The target is a VOC domain-containing protein from Microbacteriaceae, and the sequence shown may be one domain of it. The binder is a 94-residue minibinder.

Target sequence: MKPTYIYLPTDDLARSSRYYRETLGLEEAWREGDDTVAFAVPGGGLQLMLSTAPGAQGVMYLVPSVQQFLDSRHAITVVSPPEAIPGGVVVGLEDVSGNAFYVFDQVDPEAPAGS

Starting binder: GKEKKILEMKVKAKTKDGEIVYTVTIEEFEENGKTRYRILDVKKDKYAPKSEEDKKIAEEALKLIQNYKGPLIFSSKSVIKRFIEYLVRYVENQ

In silico complex, binder last:
């Protein structure tokens, strides 16, 4: 599993995007619809994903297959059911301390996540 | 000790040509102060799917659902319902 995004929910995408771009000086990497903007982080392959879609903040991990990941894991807690994304599926999970995290797969590695 | 709470729920999963119905036996339990669920058993409902395609989908999706009996924990009955719906759609789109 490869940490790929940090999911950062917001109720005002435009305001949050300005903050990350102008105050923090990060470069916008891609957008999806009117609800999602990703920012690159210097020195890493990890991006910050700002979104108005509901969900808790958490790390998003790329896996070869969400189905195989769930098949091979015991006692994992699912808090958001699998949902389609462009080229793949994402599922919302919770660790033993109640921290949200996500796993997703994507068959087209050139497509932006959430596109 | 806390009694084991065992429930049944029907899950209706739409397909292109109709719907597939499962009867799902679940366990309700407490974990870290939160109500949680496990799938204990899943069976096709007593009313069979009408189309041959839906019969095939129902059988293949049932095999997938069997992999999640006992090990996966779910935060709600709604998450279980949508999880099974996802598996049916996954099978249908193969």
């Amino acid at each position: 599993m490869k940490p790929t995004y940090i999911y950062l929910p917001t109720d005002d995408l435009a305001r949050s995007s300005r903050y990350y771009r102008e105050t923090l000086g990060l470069e916008e990497a891609w957008r999806e619809g009117d609800d999602t903007v990703a920012f690159a982080v210097p020195g890493g392959g990890l991006q910050l994903m700002l979104s108005t879609a509901p969900g808790a903040q958490g790390v998003m991990y790329l896996v070869p297959s969400v189905q195989q990941f769930l098949d091979s894991r015991h006692a994992i807690t699912v808090v958001s059911p699998p949902e389609a994304i462009p080229g793949g599926v994402v599922v919302g999970l919770e660790d033993v301390s109640g921290n949200a995290f996500y796993v997703f797969d994507q068959v087209d590695p050139e497509a932006p996540a959430g596109s | 000790g806390k009694e084991k709470k065992i429930l049944e729920m029907k899950v209706k999963a739409k397909t292109k040509d109709g719907e597939i119905v499962y009867t799902v036996t679940i366990e309700e339990f407490e974990e870290n102060g939160k109500t949680r669920y496990r799938i204990l058993d899943v069976k096709k409902d007593k009313y069979a799917p009408k189309s041959e395609e839906d019969k095939k989908i129902a059988e293949e999706a049932l095999k997938l659902i069997q992999n999640y009996k006992g090990p996966l924990i779910f935060s709600s009955k709604s998450v279980i319902k949508r999880f099974i719906e996802y598996l049916v759609r996954y099978v249908e789109n193969q």

The site comprises a target helix carrying V66, Q67, L70 and D71, a stretch of loop and strand from R73 to P82, and nearby residues including V89, E94 and V96. All structures and outcomes here are computational predictions, and none has been confirmed by experiment. Each round is compared with the incumbent, the best design up to that point, which changes only when a variant outperforms it.

## Round 1: positions 86 and 90

Mutating Y to D at position 86 and Y to N at position 90 is predicted to impair binding. In the binder's second helix, Y86 rests against target P82 and V89, and Y90 against target Q67. The variant cannot be placed reliably, but short polar side chains probably cover these surfaces less well than rings do.

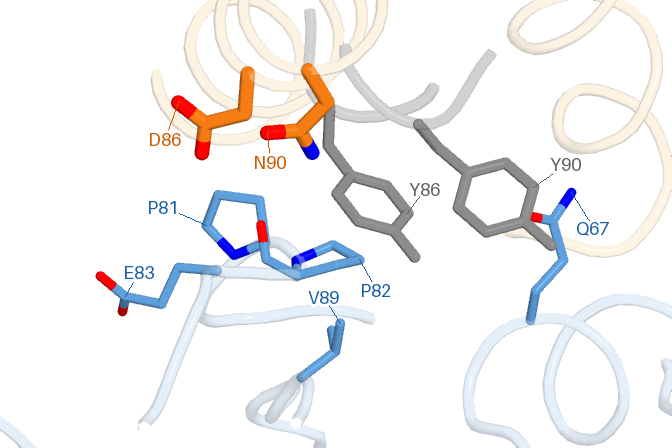
Binder Y to D at position 86 and Y to N at position 90 near target Q67, P82 and V89, with old side chains gray, new ones orange and target residues blue. Only one of the repeated predictions is pictured each time, with dashes for its possible hydrogen bonds; a bond that most other predictions lack is treated as absent in the text.

## Round 2: positions 79 and 86

V to D at position 79, with Y to L at position 86, gives a poorer predicted binder. Binder V79, also in the second helix, touches target V78 and P81. The new arrangement is uncertain, though aspartate would put a charge against nonpolar residues, and leucine offers less surface than tyrosine.

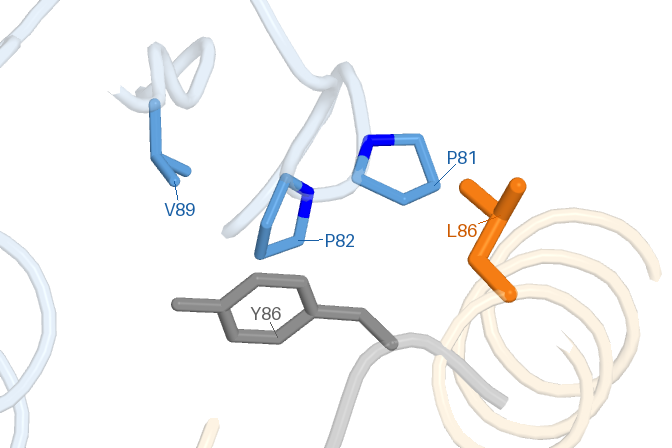
Binder Y to L at position 86, near target P81, P82 and V89.

## Round 3: positions 75 and 90

S to T at position 75 and Y to F at position 90 leave predicted binding about the same. Binder T75, in a loop, keeps the backbone pairing with target V78 but loses serine's additional hydrogen bond to it. F90 still meets target Q67, suggesting that the tyrosine hydroxyl is dispensable. Other contacts shift, including loss of the salt bridge from binder K34 to target E94. Neither mutation is kept.

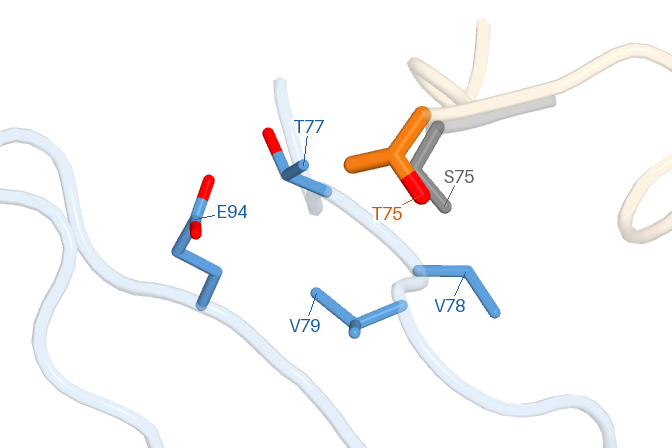
Binder S to T at position 75, near target T77, V78 and V79.

## Round 4: positions 36 and 75

The calculation disfavors R to T at position 36 combined with S to V at position 75. R36, on the binder's third strand, lies against target T77 and forms a salt bridge with target E94. Threonine lacks that reach and charge, while valine removes the hydroxyl at 75. Either could matter, and the variant has no dependable model.

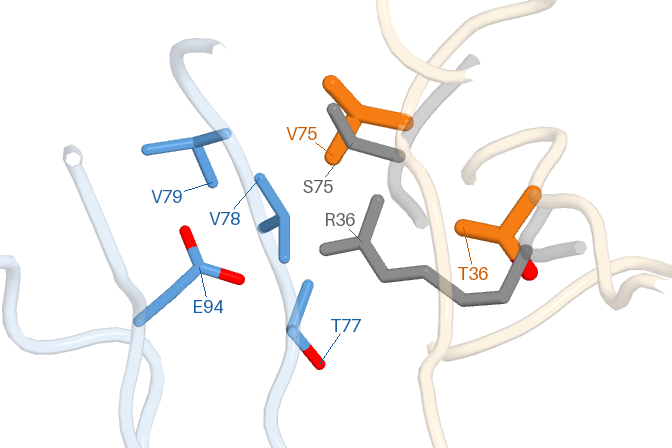
Binder R to T at position 36 and S to V at position 75, near target T77, V78 and E94.

## Round 5: positions 74 and 82

With F to M at position 74 and R to Y at position 82, predicted binding is essentially unchanged. Binder F74 contacts target V78, while R82 in the second helix contacts target P81 and pairs with target E83. Both replacements could supply nonpolar contact, but their placement is doubtful, so this is weak evidence of tolerance. The incumbent stays.

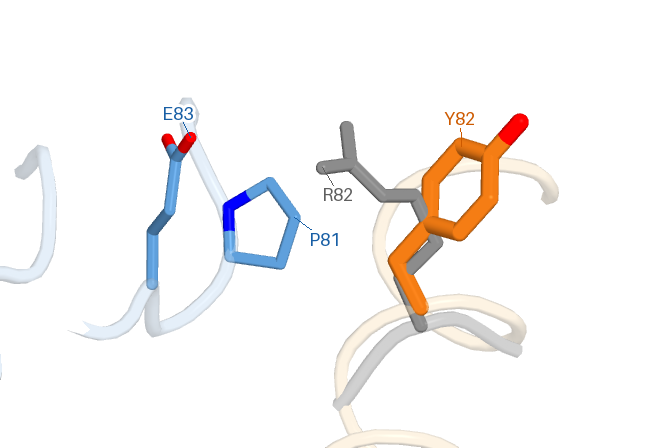
Binder R to Y at position 82, near target P81 and E83.

## Round 6: positions 79 and 86

V to N at position 79 and Y to F at position 86 are predicted to diminish binding. Asparagine brings a polar amide to the nonpolar target V78 and P81, whereas phenylalanine removes only a hydroxyl. Position 79 is a plausible cause, but the modelled complex is too uncertain to assign the loss.

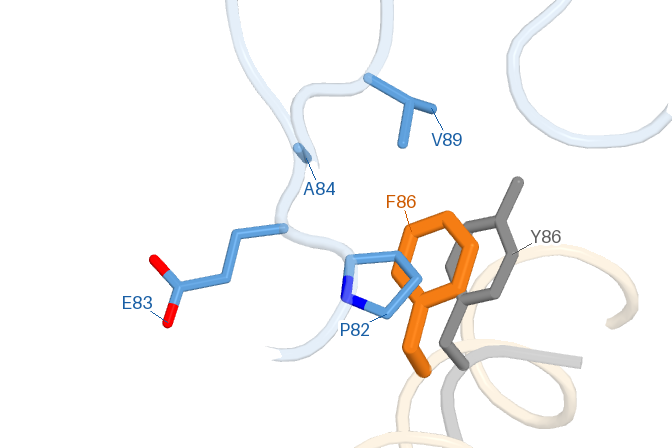
Binder Y to F at position 86, near target P82, E83, A84 and V89.

## Round 7: positions 32 and 86

A variant with N to D at position 32 and Y to F at position 86 is predicted to bind worse. Binder loop residue N32 hydrogen-bonds to the backbone of target V96, and aspartate could not act as a donor there. No reliable structure emerges, and F86, now in a second disfavored pair, may share responsibility.

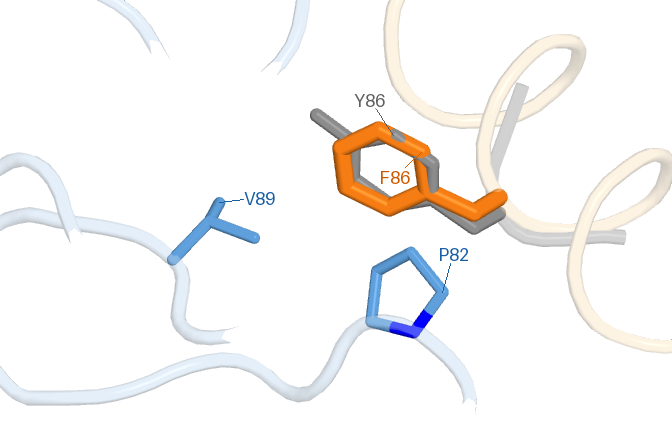
Binder Y to F at position 86, near target P82 and V89.

## Round 8: positions 72 and 75

L to Y at position 72, together with S to W at position 75, is disfavored by the calculation. Binder L72 only grazes target L70, R73, I76 and V78, while S75 sits close against the target strand. Larger rings may crowd this loop, although the variant's geometry is unresolved.

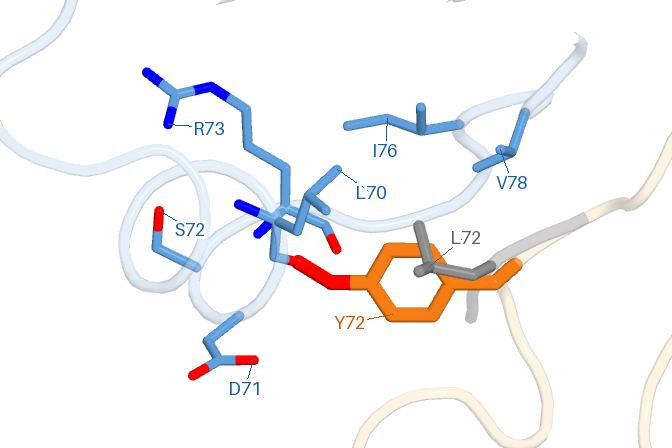
Binder L to Y at position 72, near target L70, R73, I76 and V78.

## Round 9: positions 67 and 82

N to Y at position 67 and R to E at position 82 yield a poorer predicted binder. N67, in the binder's first helix, makes only marginal contact with target D71. The variant's position is unclear, but glutamate at 82 would face target E83 with a like charge, which may be repulsive.

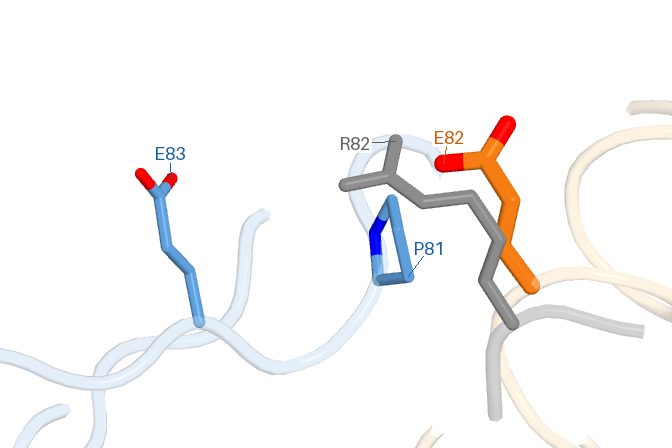
Binder R to E at position 82, near target P81 and E83.

## Round 10: positions 82 and 86

Introducing R to E at position 82 and Y to E at position 86 is predicted to impair binding. The model is again unreliable. Besides possible repulsion from target E83, the pair trades an aromatic contact with target P82 and V89 for a carboxylate that would be costly to bury.

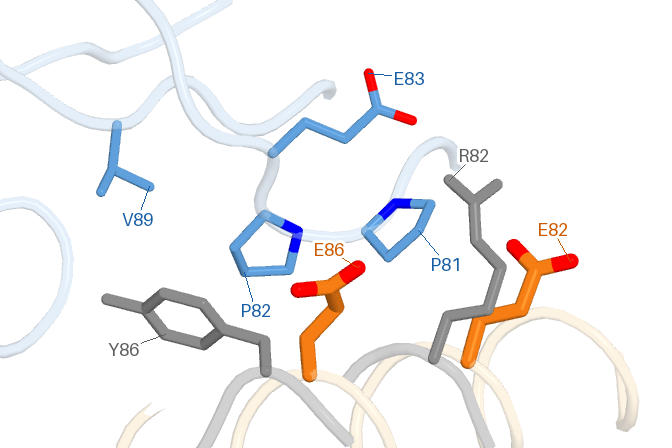
Binder R to E at position 82 and Y to E at position 86, near target P81, P82, E83 and V89.

## Round 11: positions 73 and 83

I to N at position 73 with F to E at position 83 is predicted to bind worse. Binder I73 lies against target A75 and T77 and pairs its backbone with target I76 and V78. Binder F83, in the second helix, covers target L70 and P82. Losing hydrophobic contact at the center of the site is a likely explanation, though no trustworthy structure shows it.

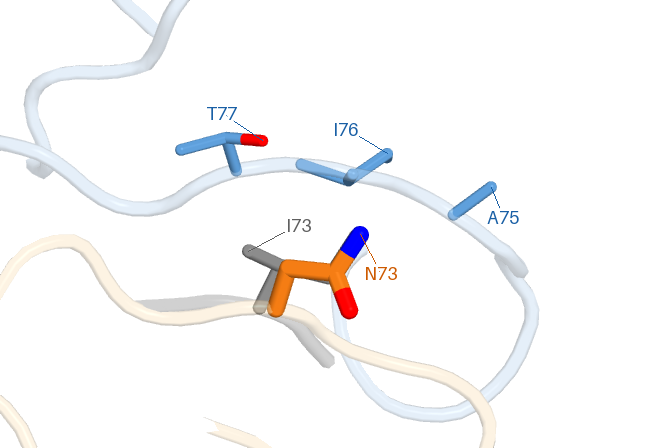
Binder I to N at position 73, near target A75, I76 and T77.

## Round 12: positions 32 and 68

N to D at position 32 and Y to T at position 68 are predicted to diminish binding. Y68, in the binder's first helix, leans on target L70 and D71 and hydrogen-bonds to the latter. Threonine may be too short to fill this space, but the placement is uncertain and D32 could also contribute.

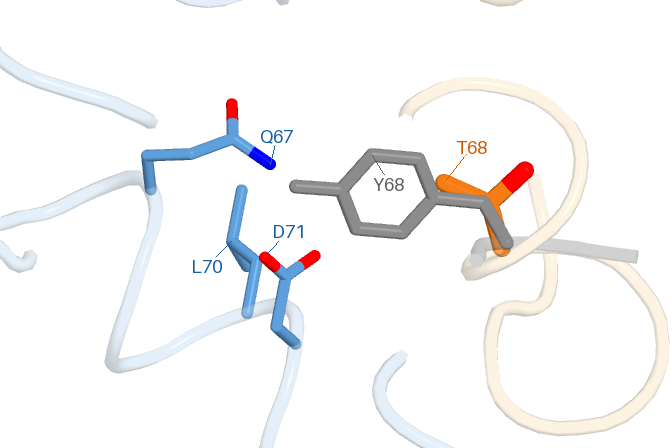
Binder Y to T at position 68, near target Q67, L70 and D71.

## Round 13: positions 82 and 86

R to K at position 82 and Y to W at position 86 are predicted to improve binding, and this variant becomes the incumbent. Binder W86 retains target P82 and V89 and also reaches target Q67. K82 still touches target P81, but the salt bridge to E83 disappears, as does the hydrogen bond from binder Y68 to target D71. The broader indole ring plausibly outweighs these losses, although lysine's share is unknown.

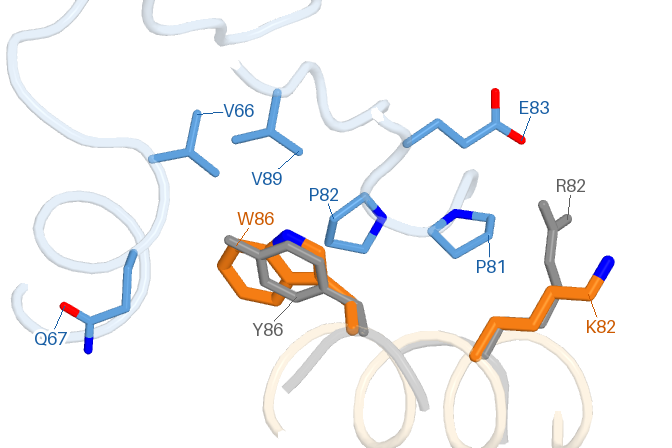
Binder R to K at position 82 and Y to W at position 86, near target Q67, P81, P82 and V89.

## Round 14: positions 66 and 71

Q to L at position 66 and P to K at position 71 produce a better predicted binder, and both are carried forward. Binder position 66 makes no consistent target contact before or after. In the incumbent, binder P71 merely brushes target H74, A75 and I76, whereas K71 forms a backbone hydrogen bond with A75. Replacing the rigid proline may let the loop settle against the target, though an indirect effect of L66 remains possible.

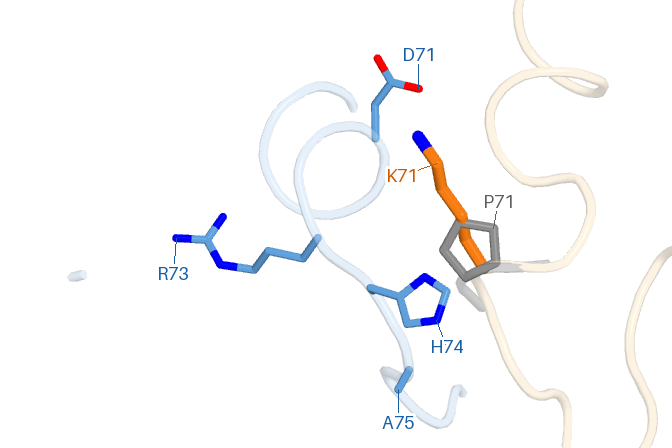
Binder P to K at position 71, near target D71, H74 and A75.

## Round 15: positions 82 and 86

Reverting K to R at position 82 and W to Y at position 86 is disfavored by the calculation. Binder W86 now spans target V66, Q67, P82 and V89, but Y86 reaches only the last two. R82 touches target P81 without regaining its salt bridge, and neighboring contacts shift. The result supports K82 and W86 as a pair, probably through tryptophan's wider coverage, and both remain.

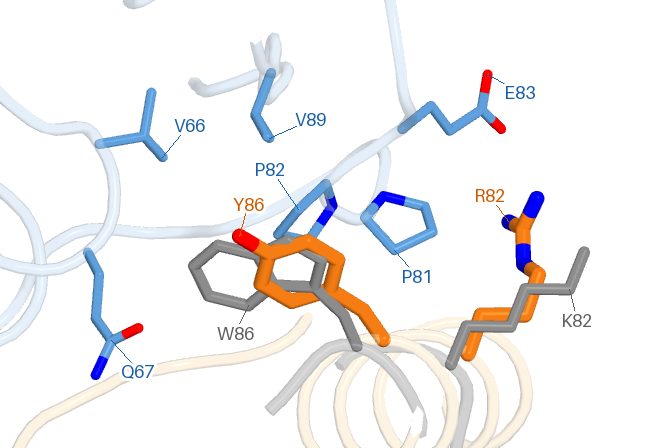
Binder K to R at position 82 and W to Y at position 86, near target V66, Q67, P82 and V89.

## Round 16: positions 68 and 90

Y to F at position 68 and Y to L at position 90 are predicted to boost binding, and both are adopted. Binder F68 stays against target L70 and D71 but gives up tyrosine's hydrogen bonds to Q67 and D71. L90 preserves the contact with target Q67. Binder I73 gains contact with target A75, while L72 loses target I76. Nonpolar side chains appear sufficient here, but these contacts do not clearly explain the gain.

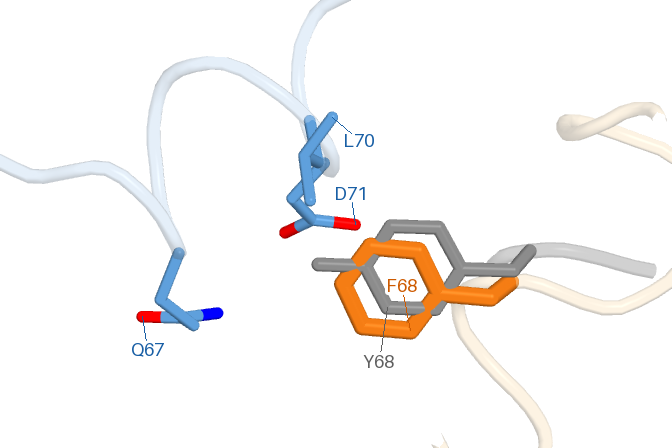
Binder Y to F at position 68, near target Q67, L70 and D71.

## The resulting design

The best design combines L66, F68, K71, K82, W86 and L90. It is predicted to bind far better than the starting binder, and its interface is modelled with confidence.

Final binder: GKEKKILEMKVKAKTKDGEIVYTVTIEEFEENGKTRYRILDVKKDKYAPKSEEDKKIAEEALKLILNFKGKLIFSSKSVIKKFIEWLVRLVENQ

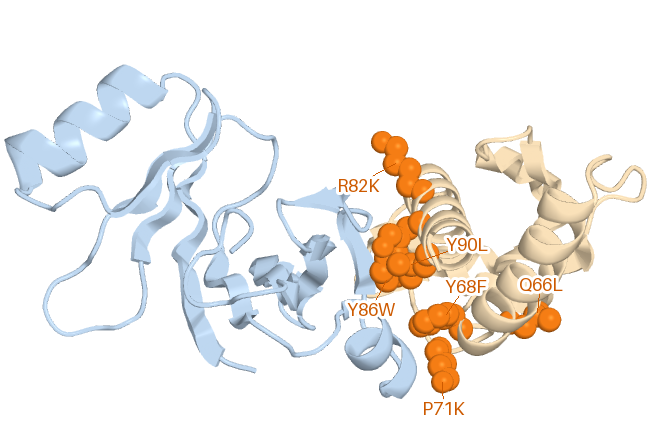
The final complex, with the target pale blue, the binder pale orange and side chains that differ from the start as orange spheres.

## What the predictions favor

The predictions favor a binder loop whose backbone pairs with the target, from binder K71, I73 and S75 to target A75, I76 and V78. A small hydroxyl-bearing residue suits position 75, and in the final model K71 also forms a salt bridge with target D71.

Around this loop, the favored side chains are largely hydrophobic. Binder F68 and L72 meet target L70, F74 and V79 meet target V78, and F83 meets target P82. Position 86 does best with a broad tryptophan ring bridging target V66, Q67, P82 and V89, while leucine suffices at 90. At the edges, binder K34 and R36 pair with target E94, and K82 rests on target P81 without needing a salt bridge.

The predictions argue against acidic residues at binder positions 32, 82 and 86, small polar or charged replacements at 68, 73, 79, 83 and 90, shortening R36, and bulky rings at 72 and 75. Because every mutation is tested in a pair, these preferences for individual positions remain inferences.